How does a small protein grip a surface where hydrophobic side chains lie among backbone groups and acidic residues? It has to cover the nonpolar parts while leaving the polar groups with partners or with water. That is the problem posed by this site on rodent cilia- and flagella-associated protein 251, and the candidate is a 94-residue minibinder.

Target sequence, possibly one domain of the protein: MTWSFGWNSSLPVYYLRDQNHRVLLYVCAHTAVIYDVFRNTQYHLQGHPNVISCLCVSADRRWIATADKGPACLIIIWDSFTGIPVHTIFDSCPEGNGIRAIAITHDAKYLATISDAEIQKVCIWKWTLAVETPACTLELPKEYGFQ

Starting binder: SELVLSDAQERRARRLMFGGADDDMSPEERLRFFKENGRELARIAGVPVSEAAVDAEVDRLARKNAKYLKYPIPMIIYAAYYLDRFLAFLREYA

Modelled complex:
Amino acid sequence: MTWSFGWNSSLPVYYLRDQNHRVLLYVCAHTAVIYDVFRNTQYHLQGHPNVISCLCVSADRRWIATADKGPACLIIIWDSFTGIPVHTIFDSCPEGNGIRAIAITHDAKYLATISDAEIQKVCIWKWTLAVETPACTLELPKEYGFQ
Amino acid sequence: SELVLSDAQERRARRLMFGGADDDMSPEERLRFFKENGRELARIAGVPVSEAAVDAEVDRLARKNAKYLKYPIPMIIYAAYYLDRFLAFLREYA
Repeated sequence: MTWSFGWNSSLPVYYLRDQNHRVLLYVCAHTAVIYDVFRNTQYHLQGHPNVISCLCVSADRRWIATADKGPACLIIIWDSFTGIPVHTIFDSCPEGNGIRAIAITHDAKYLATISDAEIQKVCIWKWTLAVETPACTLELPKEYGFQ
Repeated sequence: SELVLSDAQERRARRLMFGGADDDMSPEERLRFFKENGRELARIAGVPVSEAAVDAEVDRLARKNAKYLKYPIPMIIYAAYYLDRFLAFLREYA
């Protein structure tokens, strides 16, 4: 059972508005879903060529970042209000099989990614500047790596 | 150099790139779409870049990401990518 390692095998569910409004964000395979519970409507964030492996939401709940695991992996940043992609990073892990983890800084200016490889790399992306390469790349020692 | 679009210019640029994005476009139609829209973005922004320079940048980006053509990636994902890259490209001429 892969999720028995499973603090890695399930992805978080987010509230995109305040906690009293039931607009949820969750992942179904290749698709992220914005579900308005009160209106019973779904909006599908479709774009990933591989299964979504990780996601995060900015502190103000404006920006959704999704990443996938597999060849030709992508990072996509979405506007949570419109569901429209605002930035795409192609070739986001050229040396590995995608992205294991992603986080966005509190000020929403940077993304941090951890590659899904035996020797993991931490990349810092200044995503608002339409970058094609990370601003910083660090190699994680194996003893600190994510499974 | 600094290129700052007004809110109206930015909305017009987004309507241009996203409004015409059609998942049924062939690879040749996609290139034409992005070349034509890149030229119009330069006009919207008031940037004196040649049409040849715009077309060359589209060709460069298409070659860079050619491996993604075999995946069913929606045109709106490419539109977001090209809009970002065009604005960065145009800053070089502002």

All structures and effects described here are computed predictions, and no binding has been measured. Each mutant is compared with the parent, meaning the best design so far.

What happens with I77P, which puts proline in the binder's fourth helix?

Result: The replacement is predicted to stabilize the complex, and this mutant becomes the parent. Ile77 rests against target Gly47, Ile76, Trp78, Pro85 and Thr88. Proline keeps the Gly47 and Ile76 contacts and the backbone hydrogen bond to Thr88, while binder Lys64 gains a salt bridge to target Asp91. Reduced packing hardly explains a gain, but proline's rigid ring may help shape the start of the helix.

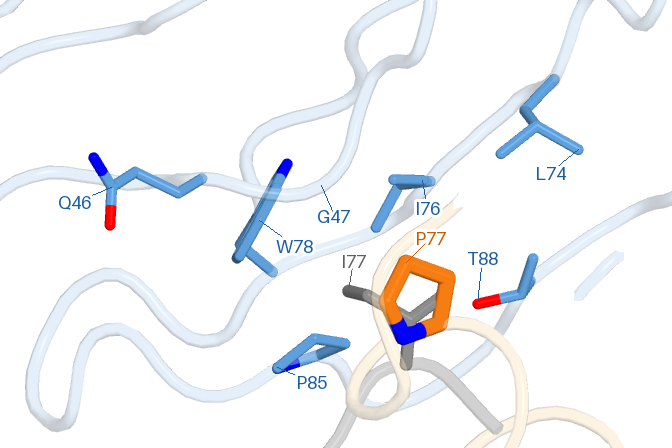
I77P, with the old side chain in gray, the new one in orange, and target residues including Gly47, Ile76 and Thr88 in blue. Throughout, dashed lines are the polar contacts of just the one model drawn; some don't hold up in repeat predictions, and the text doesn't count them.

How does Y71V, in the binder loop before that helix, affect the complex?

Result: It is predicted to destabilize it, so the parent stays. Tyr71 lies against target Pro71 and Ala72, whereas valine meets Pro49 and Ala72. A broad aromatic ring probably covers this target loop better than a short, branched side chain.

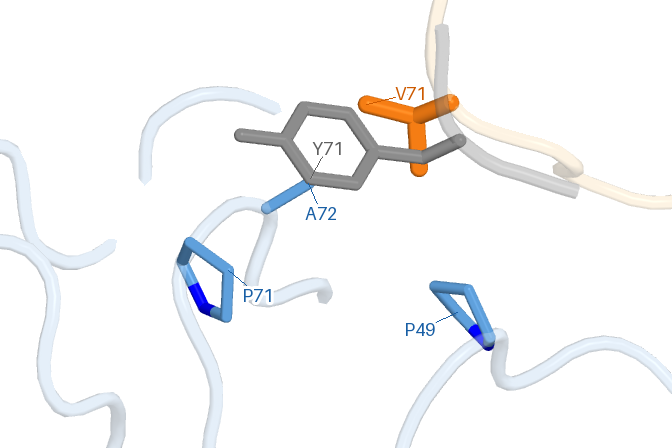
Y71V beside target Pro49, Pro71 and Ala72.

What follows from pairing Y68W in the binder's third helix with Y78K in its fourth?

Result: Strong destabilization is predicted, and neither is kept. In the parent, both tyrosines contact target Phe90, and Tyr68 also touches target Ala72 and hydrogen-bonds to Asp91. The mutant cannot be placed reliably. Tryptophan's bulk or lysine's charge could disturb this aromatic cluster, but their effects cannot be separated.

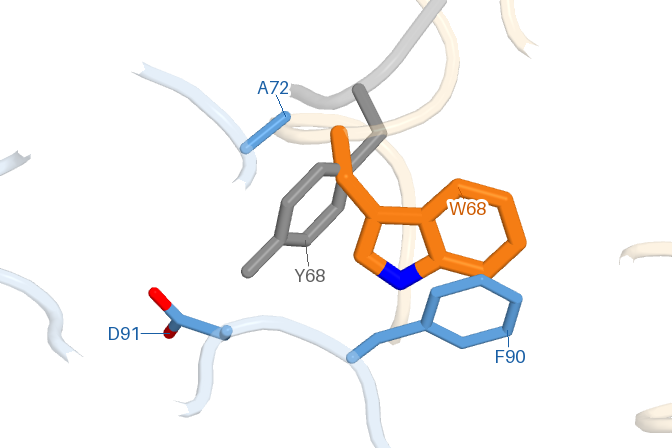
Y68W with target Ala72, Phe90 and Asp91.

What does P74D do in the binder's loop?

Result: This replacement is predicted to destabilize the complex greatly and is dropped. Pro74 sits against target Gly47, while the mutant's position is uncertain. Glycine offers no positive charge to compensate an aspartate, and the loop may also need proline's stiffness.

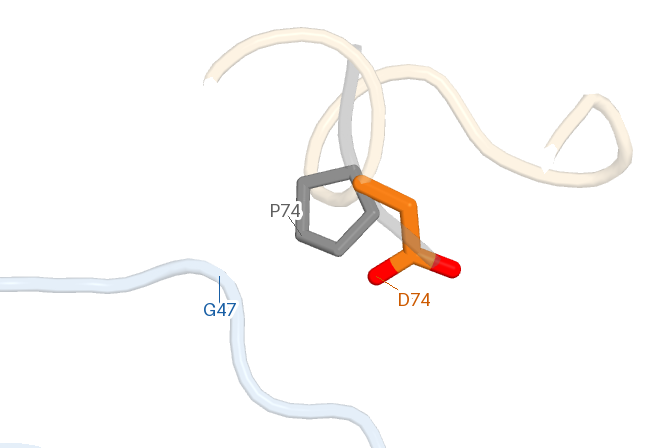
P74D next to target Gly47.

How does the fourth-helix replacement Y78R fare?

Result: The prediction is a much less stable complex, so Tyr78 stays. Its ring lies against target Phe90, which arginine only grazes. Contacts shift elsewhere too: binder Ile73 gains target Ala72 as binder Tyr68 loses it. The nonpolar face of Phe90 seems to prefer a ring to a flexible cation, consistent with the earlier mutant containing Y78K.

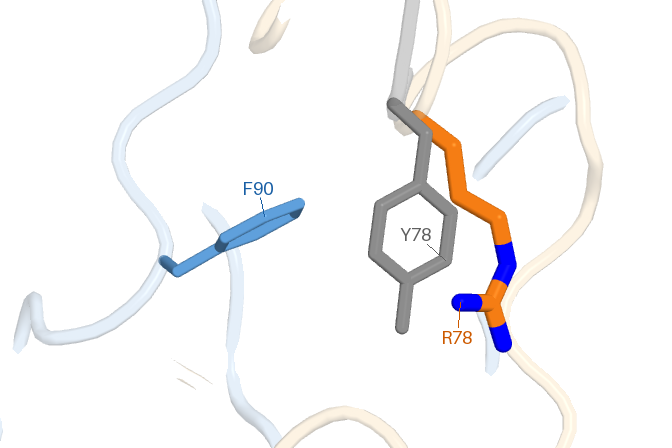
Y78R alongside target Phe90.

What about Y81S, one turn along the same helix?

Result: It is predicted to destabilize the complex severely, and the parent is retained. Tyr81 covers target Thr88 and Phe90. No dependable arrangement emerges for the mutant, but serine keeps a hydroxyl while giving up the ring, so lost reach and packing surface are likely causes.

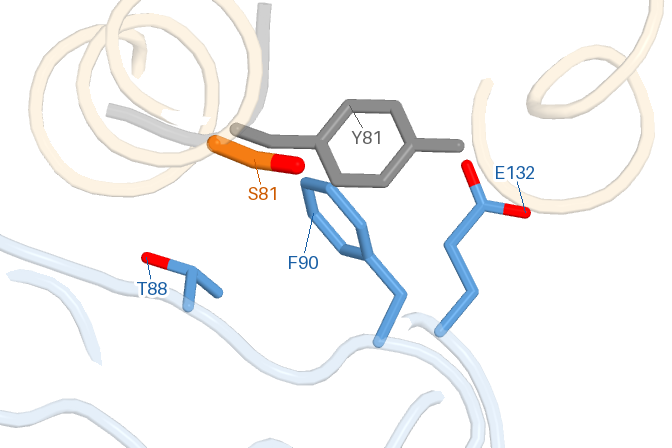
Y81S with target Thr88, Phe90 and Glu132.

What is the effect of K67Y in the binder's third helix?

Result: A large loss of stability is predicted, and Lys67 remains. Lysine forms a salt bridge with target Asp91 that neutral tyrosine cannot reproduce. That may contribute, although the mutant's placement is too uncertain to show what the ring does.

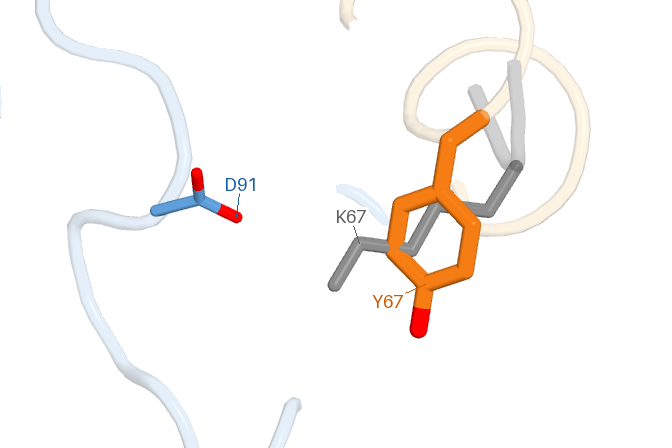
K67Y near target Asp91, with the mutant laid onto the parent's pose.

How do N65Y in the third helix and Y71I in the loop act together?

Result: They are predicted to destabilize the complex strongly, and both are discarded. Binder Asn65 only brushes target Phe90 and Asp91, while binder Tyr71 contacts target Pro71 and Ala72. The new contacts cannot be assigned with confidence. Isoleucine removes the ring just as valine does, but this pair alone cannot apportion the loss.

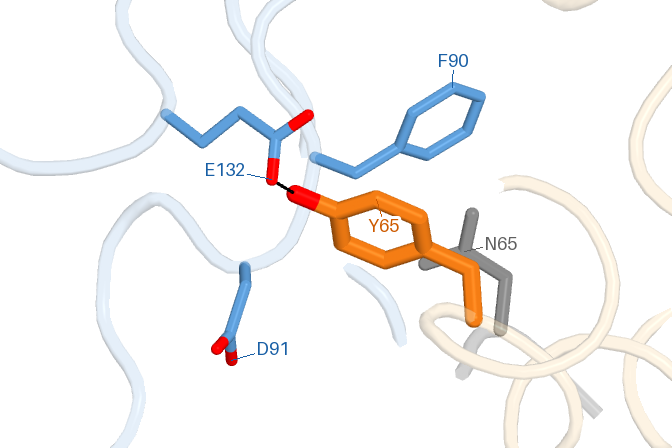
N65Y among target Phe90, Asp91 and Glu132.

What comes of R60L, earlier in the third helix?

Result: The complex is predicted to be less stable, so Arg60 is kept. Arginine makes marginal contact with target Glu132, and leucine has no persistent partner. Binder Lys64 also loses its salt bridge to target Asp91 and its packing against Glu132, which binder Tyr81 now touches. Positive charge may be useful near these acids even without close contact.

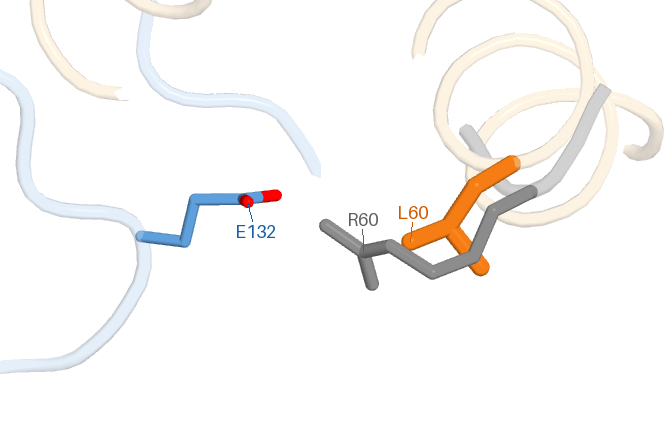
R60L near target Glu132.

What does N65Y do by itself?

Result: Alone, it is predicted to destabilize the complex, and the parent stands. Unlike the lightly engaged asparagine, tyrosine presses against target Phe90 and hydrogen-bonds to Glu132, though binder Lys64 loses its bridge to target Asp91. The added contacts do not explain the loss; crowding is one possibility. The larger drop in the earlier pair suggests that Y71I adds harm there.

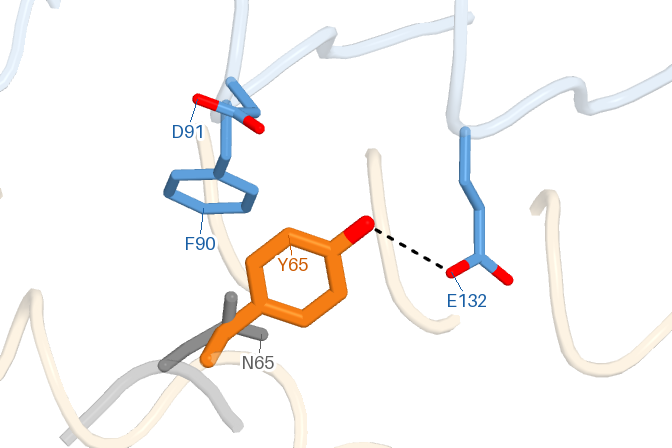
N65Y alone, with target Phe90, Asp91 and Glu132.

What happens when D84S and F86L are combined in the fourth helix?

Result: The pair is predicted to stabilize the complex, and both pass into the new parent. Ser84 preserves aspartate's hydrogen bond and packing with target His87 but leaves Ala130. Neither residue at binder position 86 has a lasting target contact. Binder Phe18, Pro77 and Tyr81 gain contacts with target Pro85, Leu74 and Glu132, respectively. Binder Lys64 loses its bridges to target Asp91 and Glu132, so these appear dispensable here. Removing a negative charge near an acidic loop may help, as may altered packing within the binder, but neither replacement can be credited alone.

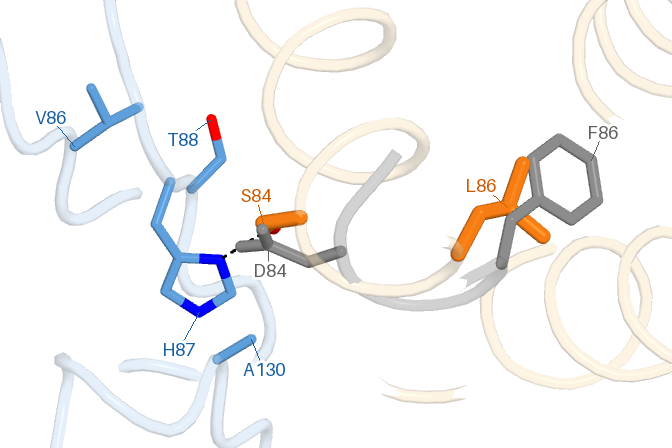
D84S and F86L with target Val86, His87, Thr88 and Ala130.

How does this parent respond to N65T in the third helix?

Result: Threonine is predicted to stabilize the complex and is carried forward. Asn65 only skims target Phe90 and Glu132, whereas Thr65 settles against Phe90. Since tyrosine also reaches that ring yet fares worse in the earlier parent, size probably matters: threonine supplies a methyl group with little extra bulk.

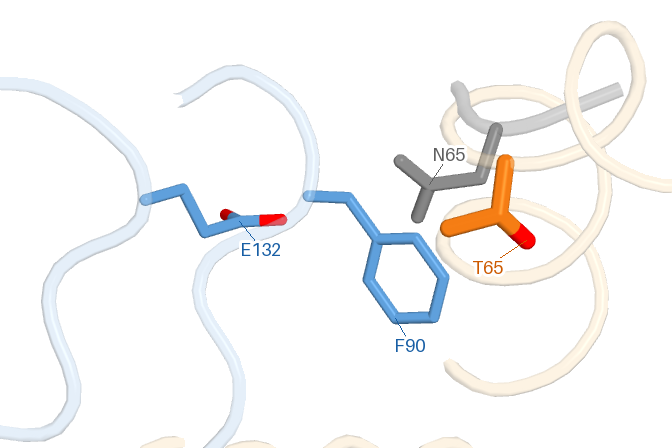
N65T beside target Phe90 and Glu132.

What is the outcome of K67F, two residues along?

Result: Destabilization is predicted, and the parent is unchanged. Lys67 now has only slight contact with target Asp91. Phenylalanine leans on target Ala72 instead, and binder Tyr68 gains target Leu74. Both aromatic replacements at position 67 lose ground, suggesting that a flexible positive charge suits this acidic neighborhood even without a firm salt bridge.

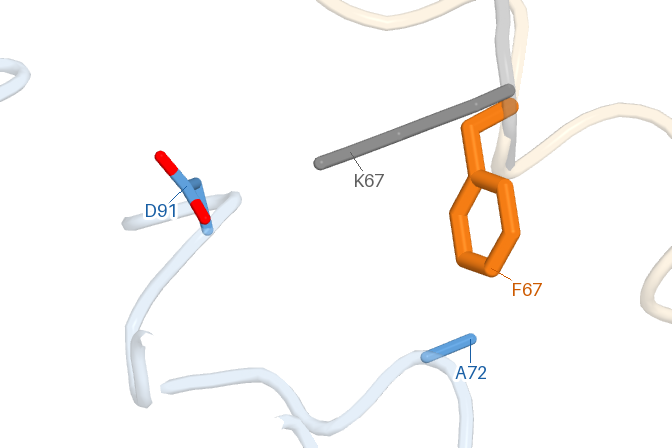
K67F with target Ala72 and Asp91.

What do I73L in the loop and R85K in the fourth helix do jointly?

Result: They are predicted to destabilize the complex sharply and are not adopted. Binder Ile73 touches target Pro49 and Leu74, but leucine keeps only Pro49, and binder Pro77 loses target Ile76. Lys85 reproduces arginine's contacts, including the hydrogen bond to the target's Ala130 backbone and the salt bridge with Glu132. The visible losses cluster near the loop, yet neither replacement is tested separately.

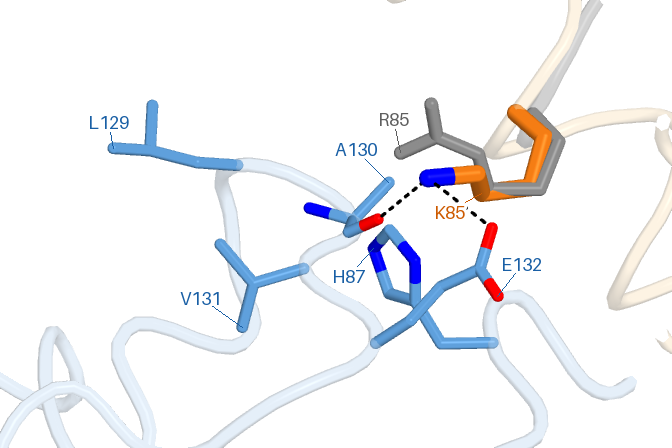
R85K with target residues including Ala130, Val131 and Glu132.

How does F18L in the binder's first helix compare with the parent?

Result: It is predicted to destabilize the complex, so Phe18 stays. Phenylalanine covers target Ile84 and Pro85, which leucine scarcely reaches. Hydrophobicity apparently needs to come with enough length here.

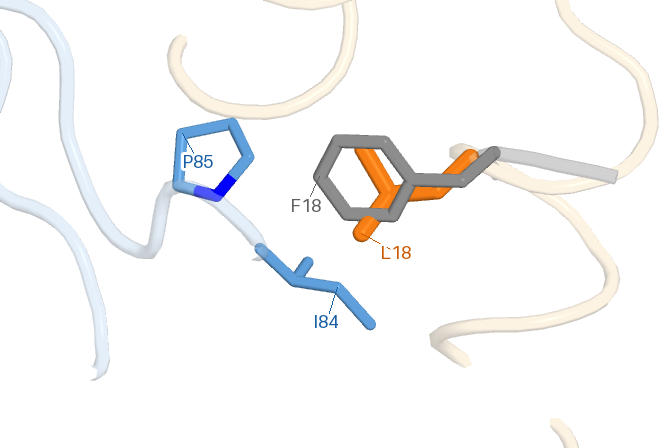
F18L facing target Ile84 and Pro85.

The best design overall carries N65T, I77P, D84S and F86L. It is predicted to form a far more stable complex than the starting binder, with a confidently modelled interface.

Final binder: SELVLSDAQERRARRLMFGGADDDMSPEERLRFFKENGRELARIAGVPVSEAAVDAEVDRLARKTAKYLKYPIPMIPYAAYYLSRLLAFLREYA

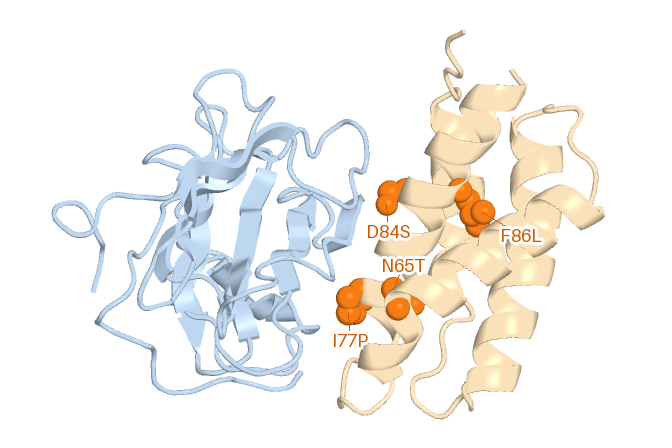
The whole final complex, with the target in pale blue, the binder in pale orange, and side chains that differ from the start as orange spheres.

What, then, does this target want from a binder? The predictions favor tyrosines at binder positions 68, 78 and 81 around target Phe90, joined by a compact threonine at 65. They favor a loop presenting Tyr71, Ile73 and Pro74 to the nonpolar surface around target Gly47, Pro49 and Ala72, followed by proline at binder position 77. Binder Phe18 provides the reach to cover target Ile84 and Pro85.

On the polar side, the favored design keeps Arg60, Lys64, Lys67 and Arg85 near target Asp91 and Glu132, and offers target His87 a small hydrogen-bonding partner in Ser84. The predictions argue against shrinking the contacting rings, placing charge at binder positions 74 or 78, and adding aromatic bulk at 65 or 67, even where that bulk creates new contacts.